Fitting a nanobody to an Alteromonadales acetyltransferase

An arginine stands on a helix of this target, right beside a glutamate, with lysines farther along the helix in both directions and an exposed strand nearby. The protein is an acetyltransferase from Alteromonadales, or possibly one domain of it, and our binder is a nanobody. Every structure and binding outcome here is a computational estimate, and none has been measured.

Target sequence: MSFTKHYQAPNITDFMAIRNKVGWQNPAQSVVAKSLENSLFHICIEIDNTLVGYGRVVGDGAMYFYLLDIVVDPDFQSAGIGKSLMQEIERYLSKQITPGATVGLLAAHGKEAFYQQFGYQPRTGEPLGLGMCKFI

Starting nanobody: QVKLEESGGGLVQAGGSLRLSCAASGSTSGIDMSGWFRQAPGKEREFVADIDLDDAFIYYADSVKGRFTIYRDNYKNTVYLQMNSLKPEDTAVYYCNALGMDQYYEYWGQGTQVTVSS

Numbering runs sequentially along each chain, without an antibody scheme. In the starting model, the binder's CDR2 loop and adjoining framework pair backbone to backbone with the target's first strand. Aspartates from CDR1 and CDR2 surround target Lys83, and CDR3 lies across the helix near target Arg91. Every mutation is in the binder.

Binder Asp54, in CDR2, forms a salt bridge with target Lys83. Which better describes the Asp54Glu variant: a stronger binder than the starting design, or a weaker one?

Result: A far weaker one, by prediction, with no reliable binding pose. Glutamate keeps the charge and adds only one carbon, so the contacts do not explain the drop.

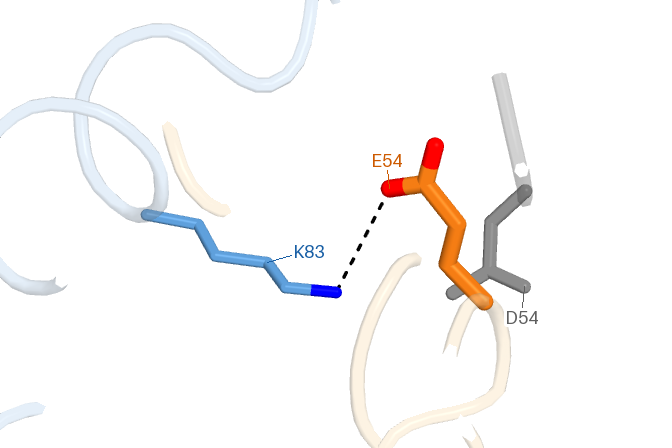
Asp54Glu beside target Lys83, with the old side chain gray, the new one orange and the target blue, as in all the close-ups. The close-ups each come from a single predicted structure, whose polar contacts are dashed; the discussion ignores those that don't recur across predictions.

In CDR3, Leu99 rests on target Gln87, Met101 touches Lys83, Gln117 and Phe118, and Glu106 pairs with Arg91. If you tried Leu99Trp, Met101Leu and Glu106Asp together, what would you anticipate?

Result: A steep decline in predicted binding. The model cannot place this variant with confidence, and we cannot single out one mutation as the cause.

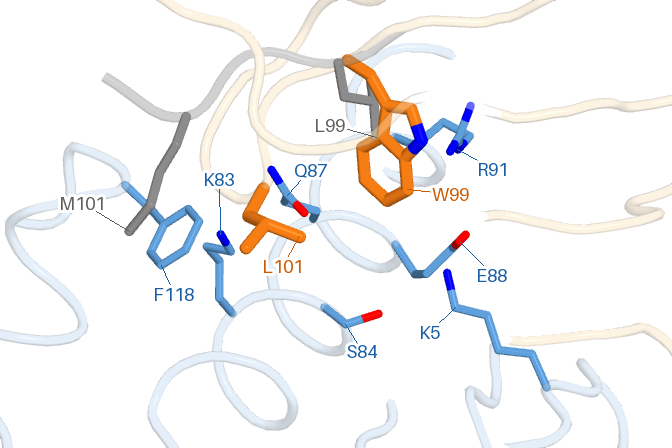
Met101Leu and Leu99Trp near target Lys83, Gln87, Arg91 and Phe118.

Binder Ala56, in CDR2, grazes target Met1, while Leu99 and Glu106 still meet Gln87 and Arg91. Is a variant with Ala56Ser, Leu99Ile and Glu106Gln worse at binding than the starting design?

Result: Yes, it is predicted to be much worse, and no dependable pose emerges. Glutamine removes the charge facing Arg91, a plausible cost, though the other two mutations may contribute.

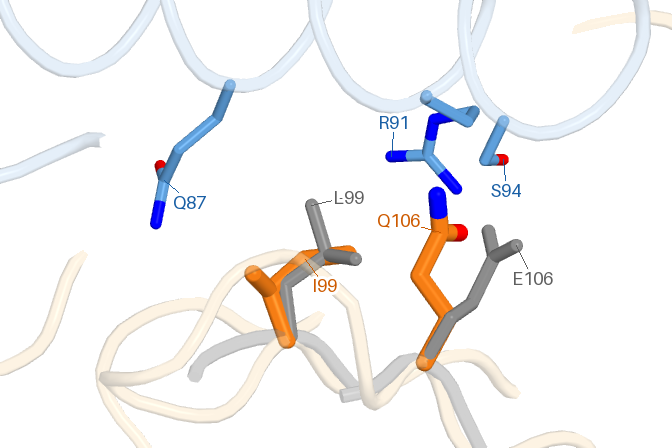
Glu106Gln and Leu99Ile with target Gln87, Arg91 and Ser94.

Take Leu99 on Gln87 and Glu106 on Arg91 again, along with binder Gly100, which only brushes Gln87. Does combining Leu99Trp, Gly100Ser and Glu106Asp give a stronger binder or a weaker one?

Result: A stronger one in the model, and all three mutations are carried forward. Trp99 spreads over target Glu90, Arg91 and Ser94, Asp106 forms salt bridges with both Arg91 and Lys95, and Ser100 has no lasting contact. Binder Tyr104 gains a hydrogen bond to Glu90, while Asp32 loses its bonds to Lys83 and Gln87. Broader coverage of the helix probably helps, but no mutation earns the credit alone: Trp99 and Asp106 also appeared in the unfavorable combination with Leu101.

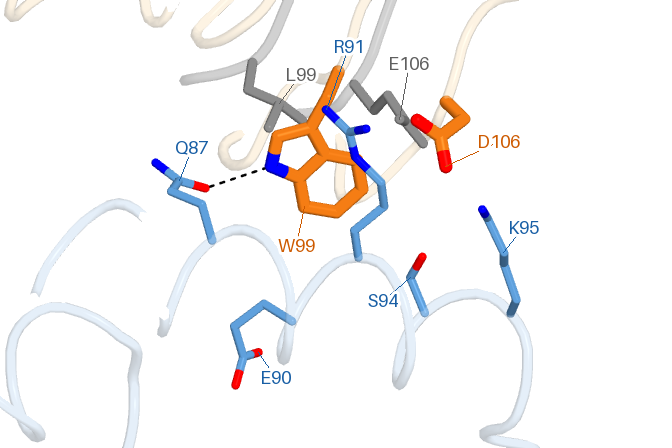
Leu99Trp and Glu106Asp with target Gln87, Glu90, Arg91, Ser94 and Lys95.

In this design, CDR2's Asp52 makes only glancing contact with target Ser84. What would you expect from Asp52Glu?

Result: A large decline in computed binding, without a trustworthy pose. Perhaps the longer side chain lacks room, but so faint a contact offers little explanation.

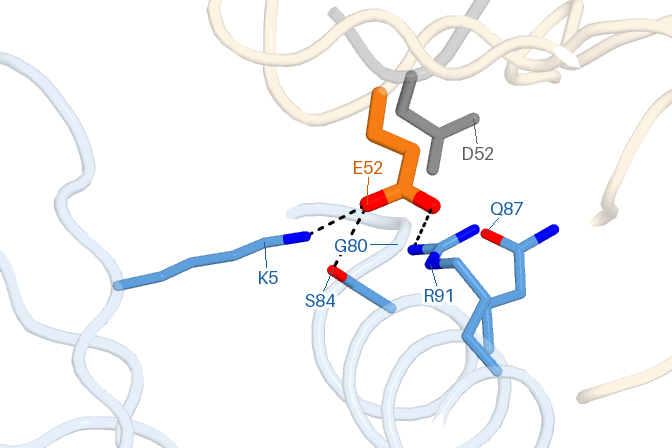
Asp52Glu near target Lys5, Gly80, Ser84 and Gln87.

Binder Ile58, in CDR2, makes a backbone hydrogen bond with target Phe3. Is the Ile58Leu variant worse at binding than the best design so far?

Result: No, it is predicted to be better, and we keep it. Leu58 packs against target Ser2 and bonds through its backbone to both Met1 and Phe3. Elsewhere, binder Asp52 regains a salt bridge with Lys83, and Trp99 reaches Gln87. Moving the branch point away from the backbone may let the paired strands settle more comfortably.

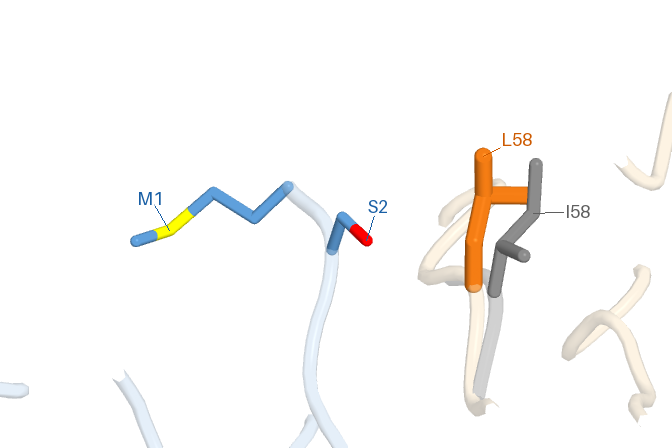
Ile58Leu beside target Met1 and Ser2.

Binder Trp99 now hydrogen-bonds to target Gln87 and covers Glu90, Arg91 and Ser94. Tyr104 bonds to Glu90 and leans on Ser94, and Ala56 skims Met1. Which better describes a variant with Ala56Met, Trp99Glu and Tyr104Val: stronger or weaker?

Result: Much weaker, according to the prediction, with no convincing pose. Two aromatic rings leave the helix and a negative charge arrives near Glu90. Either could hurt, and Met56 cannot be cleared.

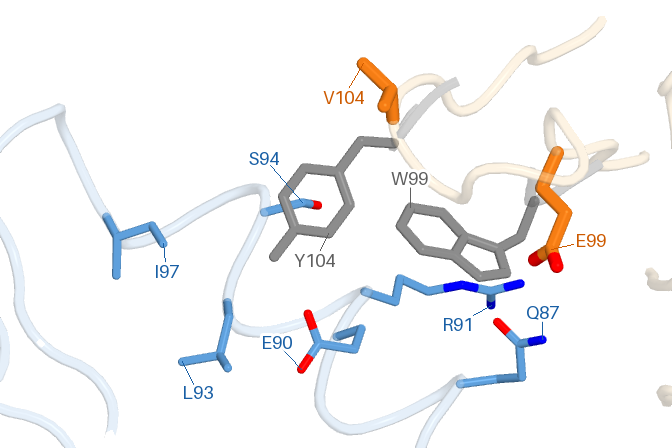
Trp99Glu and Tyr104Val with target Gln87, Glu90, Arg91 and Ser94.

Binder Asp55, in CDR2, lightly touches target Gly80 and Lys83. Tyr59 sits among Phe3, Lys5, Ile45 and Ser84, hydrogen-bonding to the serine, and Met101 lies on Glu90 and Phe118. If you tried Asp55Tyr, Tyr59Phe and Met101Arg, what would happen?

Result: Essentially no change in predicted binding, so these are not retained. Tyr55 packs against Ala79, Gly80 and Lys83, Phe59 keeps the packing without the hydrogen bond, and Arg101 holds only Phe118. The hydroxyl at 59 looks dispensable, although gains and losses could be cancelling.

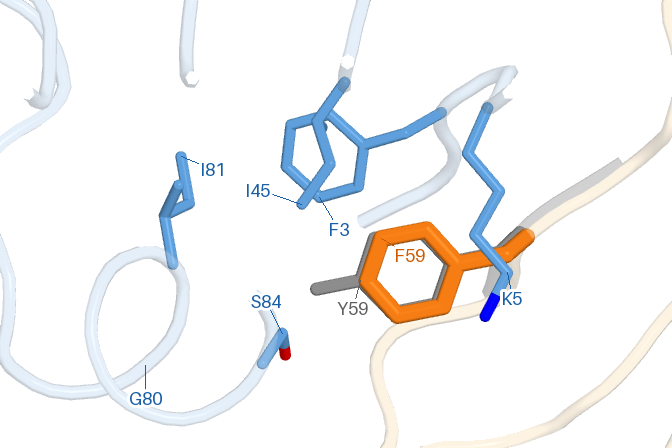
Tyr59Phe among target Phe3, Lys5, Ile45 and Ser84.

Recall that binder Asp54 pairs with target Lys83, Tyr104 bonds to Glu90, and Asp106 bridges Arg91 and Lys95. Is a variant with Asp54Gly, Tyr104Ala and Asp106Tyr worse at binding?

Result: Yes, far worse in the calculation, and the nanobody docks differently. Gly54 has no stable partner, Ala104 barely reaches Phe114 and Gln117, and Tyr106 moves to Lys83, Gln87, Gln117 and Phe118. Removing several polar anchors at once probably leaves too little to hold the earlier arrangement.

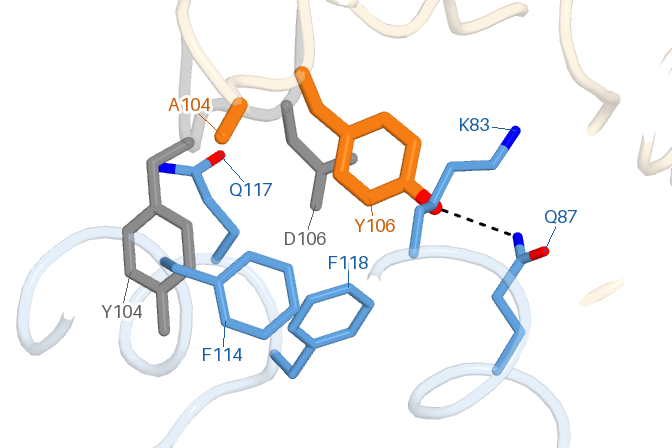
Asp106Tyr and Tyr104Ala with target Lys83, Gln87, Phe114, Gln117 and Phe118.

Binder Met101 still rests on target Glu90 and Phe118. Does Met101Leu alone make a stronger binder or a weaker one?

Result: Neither; it is predicted to bind equivalently, and methionine stays. Leucine touches the same residues, which suggests a tolerant position and makes it hard to blame leucine alone for the earlier triple mutation's decline.

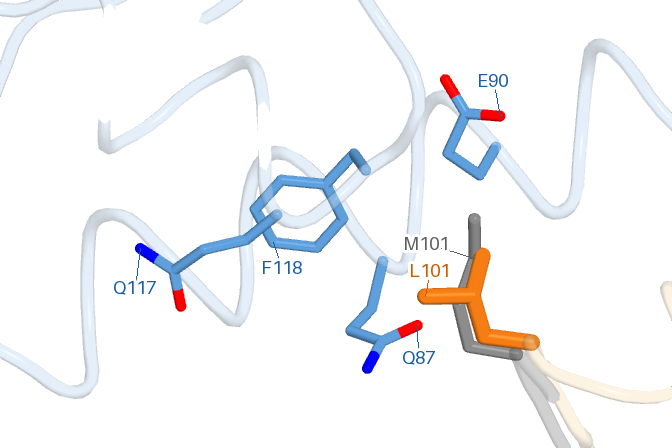
Met101Leu near target Glu90 and Phe118.

Binder Asp55 sits at the fringe of target Gly80 and Lys83, Tyr59 packs between the strand and Ser84, and Asp106 holds Arg91 and Lys95. What would you anticipate from Asp55Gln, Tyr59Ile and Asp106Val?

Result: A sharp fall in modelled binding, with no credible pose. Losing the ring at 59 and the charge at 106 are both likely costs, but this variant cannot separate them.

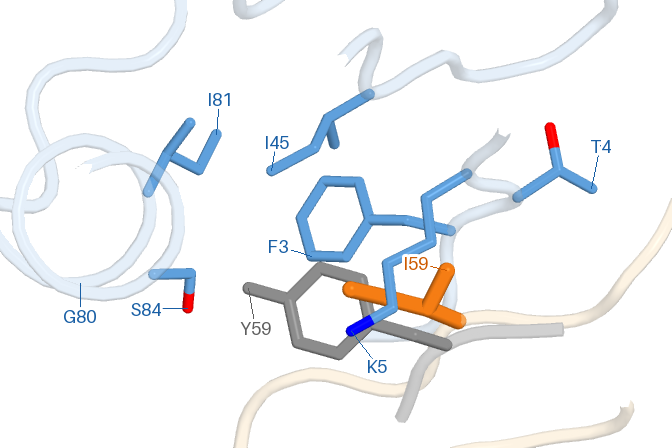
Tyr59Ile with target Phe3, Lys5, Ile45 and Ser84.

Binder Phe57, in CDR2, packs against target Met1, Phe3 and Gly80. Is the Phe57Ile variant worse at binding than the best design so far?

Result: No, the prediction improves, and isoleucine is carried forward. It keeps Phe3 and Gly80 and gives up Met1, so added contact is not the reason. A compact side chain that favors strand geometry may simply fit better here.

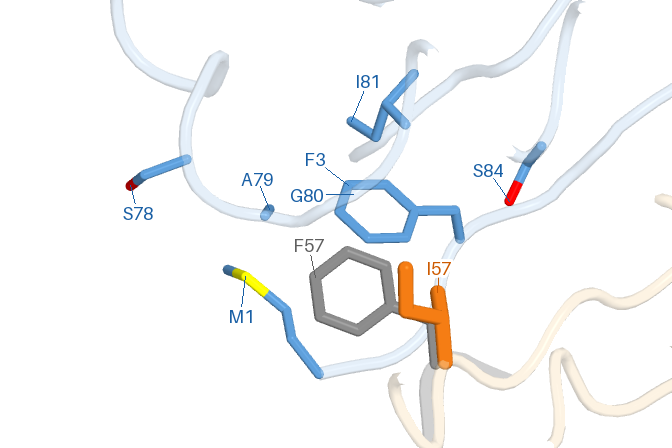
Phe57Ile near target Met1, Phe3 and Gly80.

Binder Asp106 packs against target Arg91 and Lys95 and forms salt bridges with both. Which better describes Asp106His: a stronger binder or a weaker one?

Result: A much weaker one, as modelled. Histidine touches Arg91 but makes neither salt bridge, and binder Asp32, Asp52 and Lys65 also lose contacts. This single mutation suggests that the two basic residues need an acidic partner.

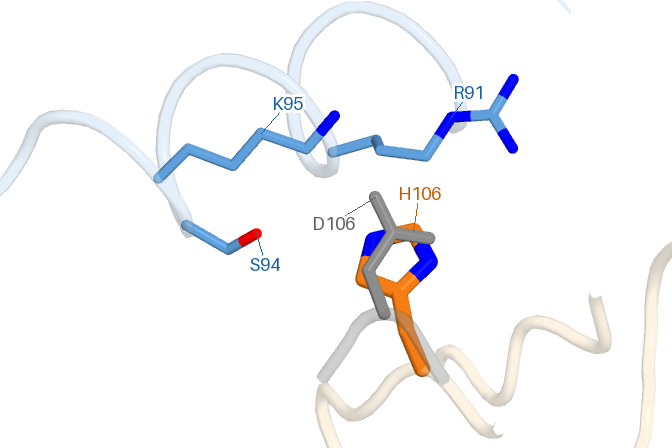
Asp106His with target Arg91, Ser94 and Lys95.

Binder Tyr104 hydrogen-bonds to target Glu90 and lies against both it and Ser94. If you tried Tyr104Asn, what would you expect?

Result: A decline in predicted binding. Asparagine hardly reaches Ser94 and loses Glu90, while binder Trp99 loses its hydrogen bond to Gln87. Tyrosine's length and ring probably both reach the helix and support the rest of CDR3.

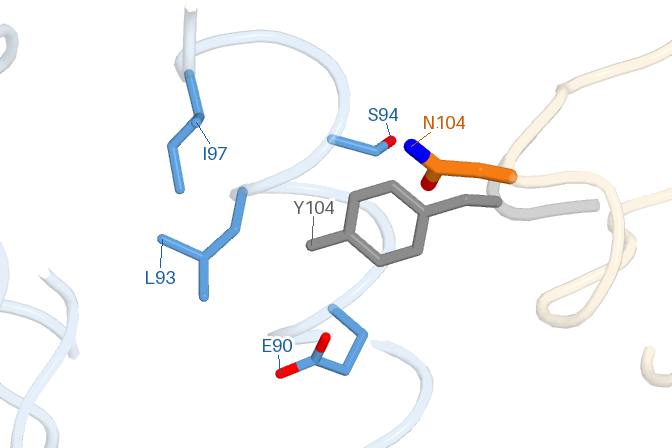
Tyr104Asn near target Glu90, Leu93 and Ser94.

Binder Asp54 still forms its salt bridge with target Lys83. Is Asp54Glu, made on the best design so far, worse at binding?

Result: No, the two are predicted to be comparable, and aspartate stays. Glu54 keeps the salt bridge, though binder Asp52 loses a hydrogen bond to Ser84. The same mutation was very costly in the starting design, so its effect seems to depend on the rest of the interface.

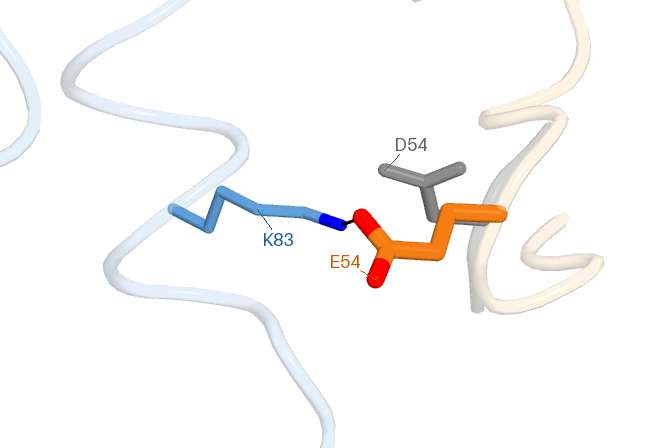
Asp54Glu beside target Lys83.

The best design overall carries Phe57Ile, Ile58Leu, Leu99Trp, Gly100Ser and Glu106Asp. It is predicted to bind far better than the start, with a confidently modelled interface.

Final nanobody: QVKLEESGGGLVQAGGSLRLSCAASGSTSGIDMSGWFRQAPGKEREFVADIDLDDAILYYADSVKGRFTIYRDNYKNTVYLQMNSLKPEDTAVYYCNAWSMDQYYDYWGQGTQVTVSS

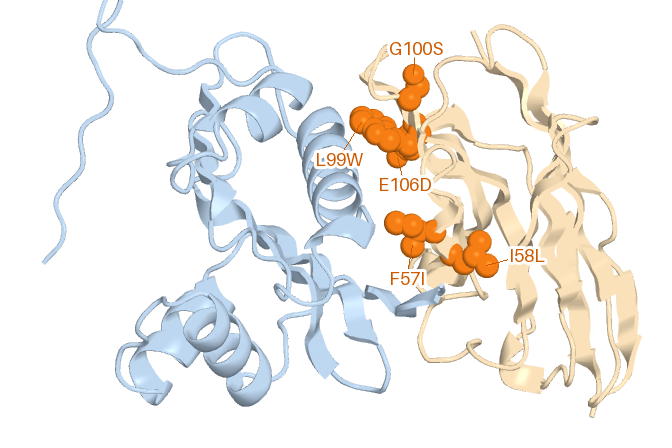
The final complex, with the target pale blue, the binder pale orange and side chains that differ from the start as orange spheres.

What does this target want? Along its first strand, the predictions favor backbone pairing through binder positions 58 and 60, with isoleucine at 57, leucine at 58 and an aromatic ring at 59 against target Phe3, Lys5 and Ile45. On the helix they favor tryptophan at 99, tyrosine at 104 to reach Glu90, and aspartate at 106 between Arg91 and Lys95. Acidic CDR2 residues complement Lys5 and Lys83, while positions 55 and 101 appear more forgiving.

The predictions argue against removing the charge at 106, shrinking 104 or lengthening Asp52. They also caution that a mutation's effect in one design may not carry over to another.